The starting design was an antibody Fv modelled against a largely helical face of human coiled-coil-helix-coiled-coil-helix domain-containing protein 7 (CHCHD7).

Target sequence: MPSVTQRLRDPDINPCLSESDASTRCLDENNYDRERCSTYFLRYKNCRRFWNSIVMQRRKNGVKPFMPTAAERDEILRAVGNMPY

Starting design: VH: EVQLVESGAEVKKPGSSVKVSCKASGGTFSSYAISWVRQAPGQGPEWMGMIIPSFIKAKYAQKFQGRVTITADDFAGTVYMELSSLRSEDTAMYYCAREAWNKFGYFDVWGKGTTVTVSS VL: QSVLTQPPSVSAAPGQKVTISCSGSSSNIGNNYVNWYQQLPGTAPKLLIYDNNKRPSGIPDRFSGSKSGTSATLGITGLQTGDEANYYCGTWDRWLYAGVVFGGGTKLTVL

Co-folded model of the target and the binder:
């Protein structure tokens, strides 16, 4: 089994990797001043909300994998048009 | 209602290490940071550090840097704190406590605590 | 050992009021929200006041908080014997400790 860290760094498992990295960088650069990072945190939260809704929809319809791969997610985002997060 | 549950009490010898776990019942850590706070007998609370489990991002109090390691398995909903090179002054009640990681921190849920006793 | 300074004890009769002070610096109280915790004997701390003056659900309005400069104050009116506890202030410290800091606690006795 890959480690928790390896799973979180896998773009096929973690759809919000760049958003979490941006949030982490903001914390480091601002000495953990969470208020200065609120926009990054919101973007991460909205990213998780969006892909969780897609997972729920695919689960209901029996479409596997339930979390779309990185390539499938690129296609979904293109189809949506405007960035949903 | 979310509750935090620490692993059971431990008696340790000086120089050894202890690893305490913290599990959420009735919820997850996905929107939260988890802190470890200890309280020696008759004294006030002392913050040891925190982790954001979703990012596996830890921050440690200067006093404990080099002796404490805080890790998480967000998939298992569990946070761990390991304190090494134990000494008698590490005898305390150890708490995990949570806060929303995207707001100014306040600890809205505390575990009931677990005792670590360091004795010869 | 505590970063924030509180009186070690306060006392008052049932029905009376009491205040508990918490003194810090610009590194902590002066630039961050203050939280208060109640610790009844033999129990874990419980959040009592957050963001200087806000009460969580279930905390009666006889508990209040305020902040001025680098000091914070917890107020308790209508004292009950069940209020006997230790009370701690806590906040983020930006520069000196770069983490969470607490007061040493104040033991409230209801006589």
């Amino acid at each position: 089994m890959p480690s928790v860290t390896q799973r979180l760094r896998d773009p096929d498992i973690n759809p919000c990797l760049s958003e979490s990295d941006a949030s982490t960088r903001c914390l480091d650069e601002n000495n953990y001043d969470r208020e200065r990072c609120s926009t990054y945190f919101l973007r991460y939260k909205n990213c998780r909300r969006f892909w969780n809704s897609i997972v729920m929809q695919r689960r209901k319809n029996g479409v596997k994998p339930f979390m779309p791969t990185a390539a499938e997610r690129d296609e979904i985002l293109r189809a949506v048009g405007n960035m949903p997060y | 209602e979310v509750q935090l549950v620490e692993s059971g009490a431990e008696v340790k010898k000086p120089g050894s290490s202890v690893k305490v776990s913290c599990k959420a019942s009735g919820g997850t850590f996905s929107s939260y940071a988890i802190s470890w706070v200890r309280q020696a007998p008759g004294q006030g609370p002392e913050w040891m550090g925190m982790i954001i489990p979703s990012f596996i991002k830890a921050k440690y109090a200067q006093k404990f840097q080099g002796r404490v390691t805080i890790t998480a398995d967000d998939f298992a909903g569990t946070v761990y704190m390991e304190l090494s090179s134990l000494r008698s002054e590490d005898t305390a009640m150890y708490y995990c406590a949570r806060e929303a990681w995207n707001k100014f921190g306040y600890f809205d849920v505390w575990g009931k605590g677990t005792t670590v006793t360091v004795s010869s | 050992q505590s970063v924030l300074t509180q009186p070690p004890s306060v006392s008052a009769a049932p029905g009376q009021k009491v205040t508990i002070s918490c003194s810090g610096s610009s590194s902590n109280i002066g630039n961050n929200y203050v939280n208060w915790y109640q610790q009844l004997p033999g129990t874990a701390p419980k959040l009592l006041i957050y963001d200087n003056n806000k009460r969580p659900s279930g905390i009666p309005d006889r508990f209040s908080g305020s902040k001025s400069g680098t000091s914070a104050t917890l107020g308790i009116t209508g004292l009950q014997t069940g209020d006997e506890a230790n009370y701690y202030c806590g906040t983020w410290d930006r520069w000196l400790y770069a983490g969470v800091v607490f007061g040493g606690g104040t033991k409230l006795t209801v006589l």

All structures and binding effects were computed, not measured, and reflect how a structure prediction model judged the interface. Numbering is sequential along each chain; binder residues are marked VH or VL, and all others belong to the target.

In CDR-H2, VH Phe55 lay against target Ser20, Ser23 and Tyr44, VH Ile56 met Val4 and Leu8, and VH Lys57 formed a salt bridge with Asp28. In CDR-H3, VH Glu99 paired with Arg34, while VH Trp101 rested on Phe41 and Tyr44. CDR-L3 reached the target loop from Asn31 to Asp33 through VL Trp92 and VL Arg94.

## Step 1: VH N102I and K103W

With VH N102I and K103W together in CDR-H3, the design came out behind the start in the prediction. VH Asn102 had contacted target Phe41, and VH Lys103 had grazed Arg34. The variant could not be placed reliably, so its contacts offered no explanation, and neither mutation could be blamed alone. The start remained the incumbent, the best design so far.

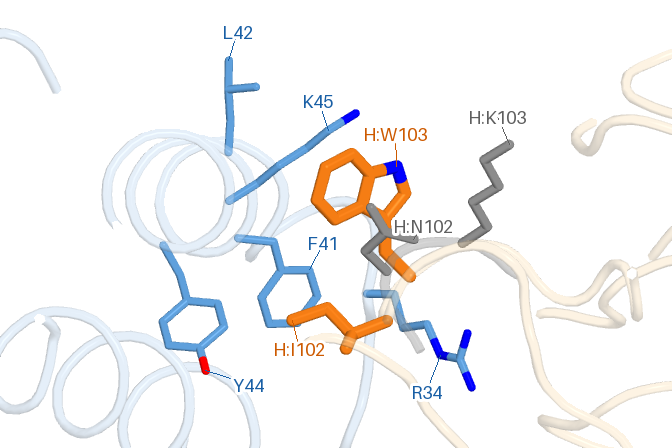
VH N102I and K103W are shown with old side chains in gray, new ones in orange, and target Arg34, Phe41, Leu42, Tyr44 and Lys45 in blue. Throughout, dashed lines are the polar contacts of just the one model drawn; a bond that most other predictions lack is treated as absent in the text.

## Step 2: VH M50E and G105H

Combining VH M50E in CDR-H2 with VH G105H in CDR-H3 left predicted binding essentially unchanged. The glutamate replaced methionine's packing against target Arg34 with a salt bridge, and the histidine leaned on the same arginine, which glycine had scarcely reached. Elsewhere, VH Ile56 gained Thr5, while framework VH Phe75 lost Val4 and Arg7. Gains and losses may have cancelled, and neither mutation was kept.

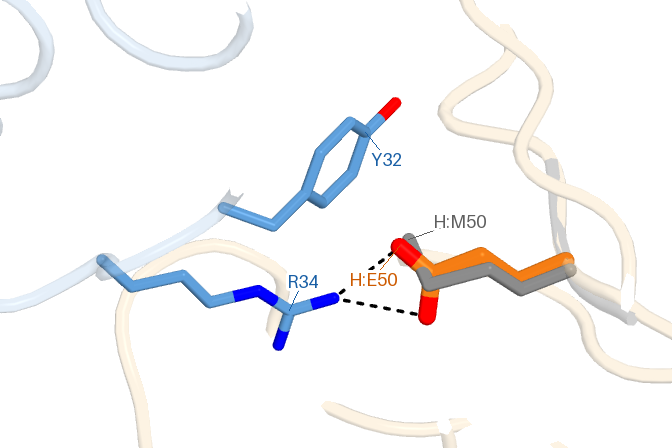
VH M50E is shown beside target Tyr32 and Arg34.

## Step 3: VH P53Y and G105W

When VH P53Y in CDR-H2 was paired with VH G105W, the modelled interface improved. The tryptophan packed against target Arg34, whose flat, charged end suits an aromatic partner. Neither proline nor tyrosine at VH position 53 made a lasting target contact. VH Met50 gained Tyr32 and framework VH Asp74 formed a salt bridge with Arg7, while VH Phe75 lost Val4 and Arg7.

The tryptophan offered the more direct explanation, but replacing proline could have relaxed CDR-H2, so the credit could not be divided. Both mutations entered the incumbent.

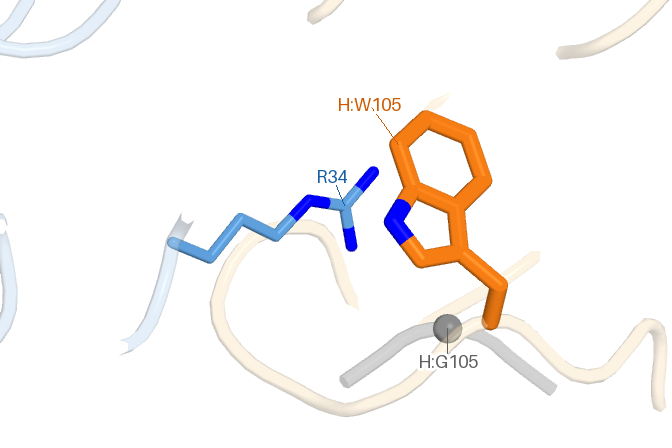
VH G105W is shown with target Arg34.

## Step 4: VH N102V

The CDR-H3 mutation VH N102V came out level with the incumbent in the prediction. Valine lay against target Phe41 as asparagine had, suggesting that this contact did not require an amide. VH Ser54 gained a hydrogen bond to Arg48, while VH Ala100 lost a backbone hydrogen bond to Arg34. Asparagine was retained.

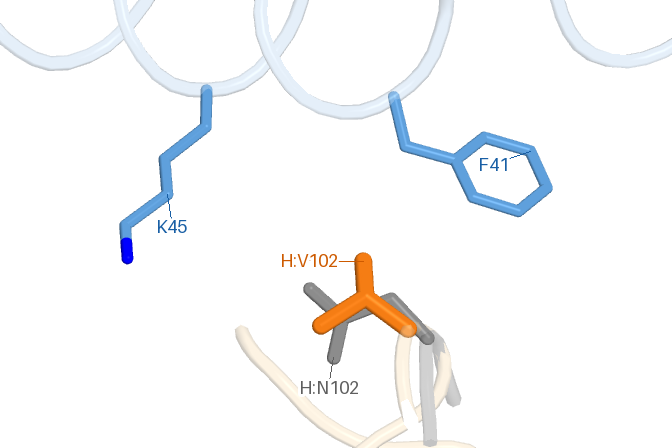
VH N102V appears alongside target Phe41 and Lys45.

## Step 5: VH W101M

Predicted binding was about the same after VH W101M in CDR-H3. Methionine preserved both the backbone hydrogen bond to target Arg34 and the packing against Phe41, so a flexible hydrophobic chain apparently could stand in for the rings. Packing also appeared between VH Phe75 and Arg7 and between VH Glu99 and Arg34, without evident benefit. The incumbent kept its tryptophan.

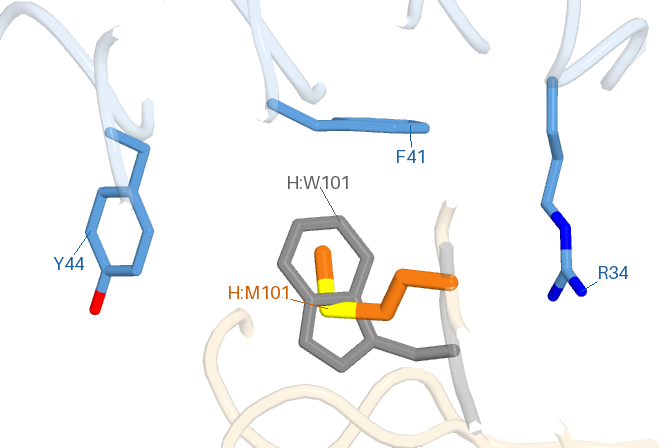
VH W101M is drawn with target Arg34, Phe41 and Tyr44.

## Step 6: VH K103E

The variant carrying VH K103E, a charge reversal in CDR-H3, was predicted to bind more weakly. The lysine residue had made a backbone hydrogen bond to target Arg34, whereas glutamate only brushed it. Because Asp33 and Glu35 flank that arginine, a negative charge may have been repelled, displacing the backbone. The mutation was discarded.

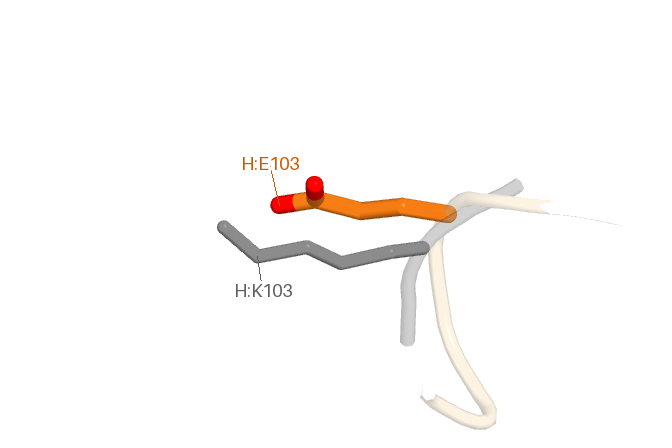
VH K103E is shown with no target residue near enough to be drawn.

## Step 7: VL W95S

With VL W95S in CDR-L3, the design was predicted to bind more tightly. Tryptophan had found no consistent partner on the target, but the serine residue made a backbone hydrogen bond to Asn31. Shedding a bulky, unused side chain plausibly let the main chain settle against the target loop. This variant became the incumbent.

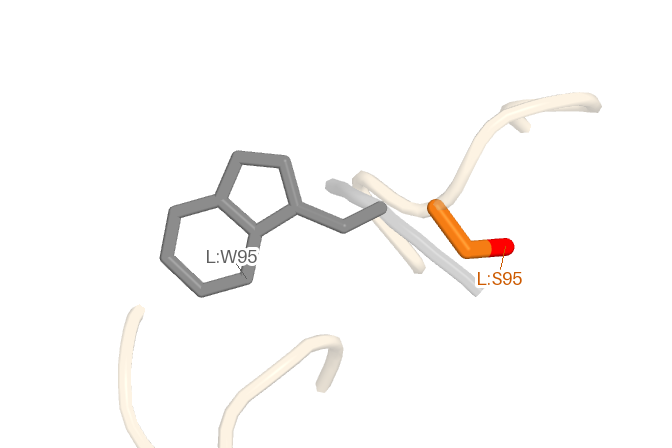
VL W95S appears alone, with no target residue within drawing range.

## Step 8: VH S54A

Removing a CDR-H2 hydroxyl through VH S54A made no appreciable difference to predicted binding. Serine had rested against target Tyr44, while alanine only skimmed Tyr44 and Leu8, and VH Asp74 picked up Val4. The hydroxyl seemed dispensable, but alanine offered no advantage and was not adopted.

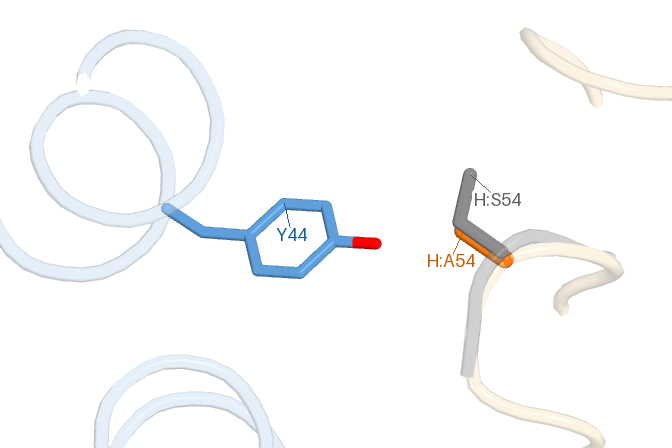
VH S54A is shown next to target Tyr44.

## Step 9: VH W101Q

Introducing VH W101Q into CDR-H3 made the modelled interface deteriorate. Glutamine kept the backbone hydrogen bond to target Arg34 but lost the packing against Phe41. VH Ile56 also parted from Val4, and VH Asp74 from Arg7. Since methionine, similar in size to glutamine, had been tolerated, the position probably needed hydrophobic character more than aromaticity. Tryptophan stayed.

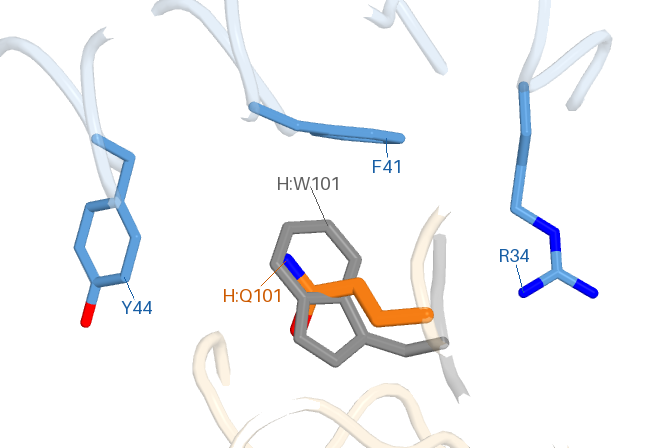
VH W101Q appears with target Arg34, Phe41 and Tyr44.

## Step 10: VH I52L

The CDR-H2 mutation VH I52L made the design less likely to bind, by the model. Isoleucine had lightly touched target Leu27 and Tyr32; leucine made similarly faint contact with Leu27 and Arg34, and VH Asn102 lost Phe41. These small shifts did not clearly explain the result, although isoleucine's branching near the backbone may have supported the loop's shape. The incumbent stood.

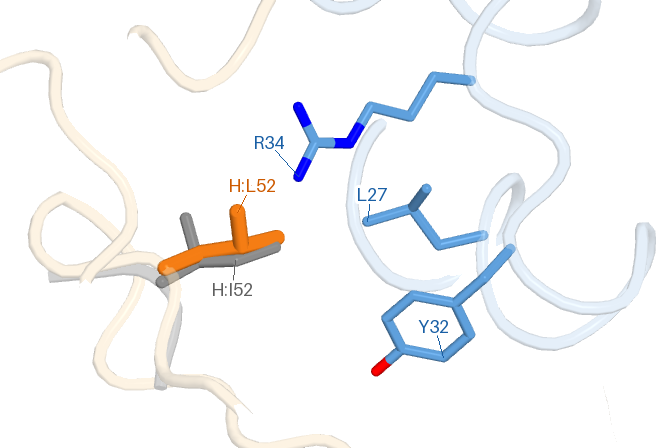
VH I52L is drawn among target Leu27, Tyr32 and Arg34.

## Step 11: VH S54V

In CDR-H2, VH S54V came out slightly ahead in the prediction. Valine sat against target Tyr44 as serine had, and VH Trp101 gained contact with Lys45. Valine offers an aromatic ring more nonpolar surface than serine or alanine does, which might account for the small advantage. The mutation was carried forward.

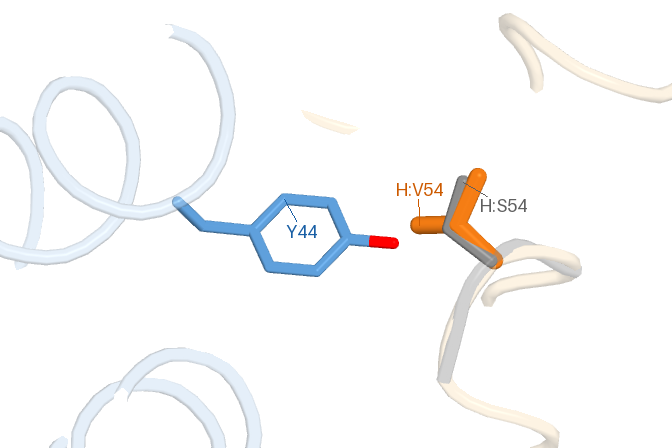
VH S54V is shown beside target Tyr44.

## Step 12: VL R94H

After VL R94H in CDR-L3, predicted binding was effectively unchanged. Arginine had formed salt bridges with target Asp33 and Glu35, whereas the shorter, mostly neutral histidine simply lay against Asp33. Those bridges may have contributed little overall, as often happens when water competes for charged groups. Arginine remained in place.

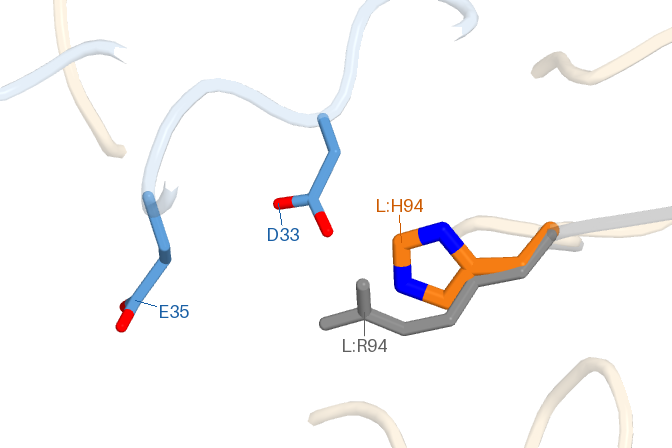
VL R94H is drawn with target Asp33 and Glu35.

## Step 13: VH M50D

Placing an acid in CDR-H2 through VH M50D produced a near tie in the prediction. Methionine's packing against target Tyr32 gave way to a salt bridge with Arg34. Elsewhere, VH Ile52 gained Tyr32, VH Phe104 gained Glu35 and VL Arg94 bonded to Asn31, but VH Val54 lost Tyr44, VH Asp74 lost Arg7 and VH Trp101 lost Lys45. As in step 2, another acid for Arg34 brought no net gain, perhaps because VH Glu99 already supplied one. Methionine was kept.

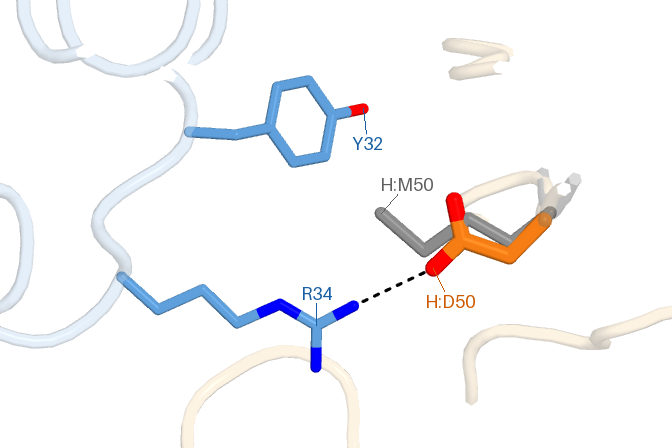
VH M50D appears beside target Tyr32 and Arg34.

## Step 14: VH K57L

The CDR-H2 mutation VH K57L reduced predicted binding. Leucine reproduced lysine's packing against target Thr24 and Tyr32 but could not form its salt bridge with Asp28. VH Val54 also lost Tyr44 and VH Asp74 lost Arg7, although VH Phe104 gained Glu35. With local packing preserved, the missing charge was the likeliest cause. Lysine was retained.

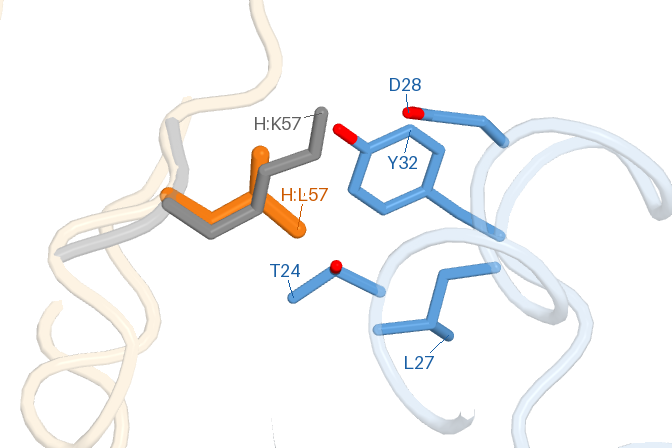
VH K57L is shown with target Thr24, Leu27, Asp28 and Tyr32.

## What the predictions favored

The best design was the incumbent from step 11, carrying VH P53Y, VH S54V, VH G105W and VL W95S. It came out far ahead of the start in the prediction, and its interface was modelled with moderate confidence.

Final design: VH: EVQLVESGAEVKKPGSSVKVSCKASGGTFSSYAISWVRQAPGQGPEWMGMIIYVFIKAKYAQKFQGRVTITADDFAGTVYMELSSLRSEDTAMYYCAREAWNKFWYFDVWGKGTTVTVSS VL: QSVLTQPPSVSAAPGQKVTISCSGSSSNIGNNYVNWYQQLPGTAPKLLIYDNNKRPSGIPDRFSGSKSGTSATLGITGLQTGDEANYYCGTWDRSLYAGVVFGGGTKLTVL

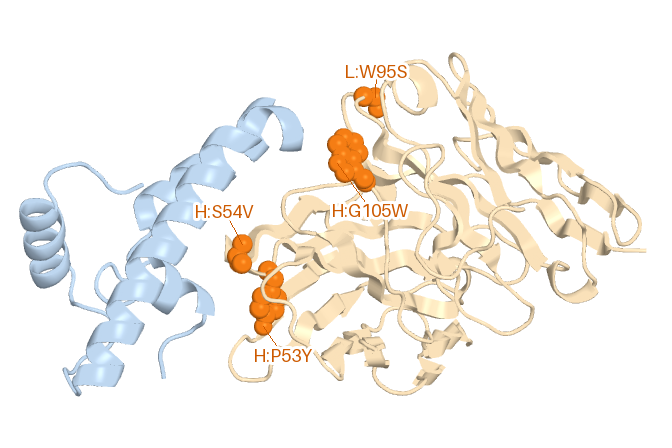
The whole final complex is shown with the target in pale blue, the binder in pale orange and the side chains that differ from the start as orange spheres.

Against the target's helices, the predictions favored hydrophobic side chains: VH Phe55 and VH Trp101 over Phe41 and Tyr44, VH Val54 beside Tyr44, and VH Ile56 against Val4 and Leu8. They also favored a positive charge at VH position 57, facing Asp28. Acidic VH Asp74 and VH Glu99 paired with Arg7 and Arg34, respectively, though neither was varied.

Around the target loop, the preferred design combined aromatic packing with backbone hydrogen bonds. VH Met50, VH Lys59 and VL Trp92 gathered around Tyr32, and VH Phe104 lay on Arg34. VH Trp105, tested only alongside VH Tyr53, ended up against Glu35. A small residue at VL position 95 suited the approach to Asn31.

The predictions argued against a polar replacement at VH position 101, an acid at VH position 103, and leucine at VH position 52 or 57. They gave no reward for an extra salt bridge from VH position 50, favoring instead a binder that kept its charge opposite Asp28 and its nonpolar cover over Phe41 and Tyr44.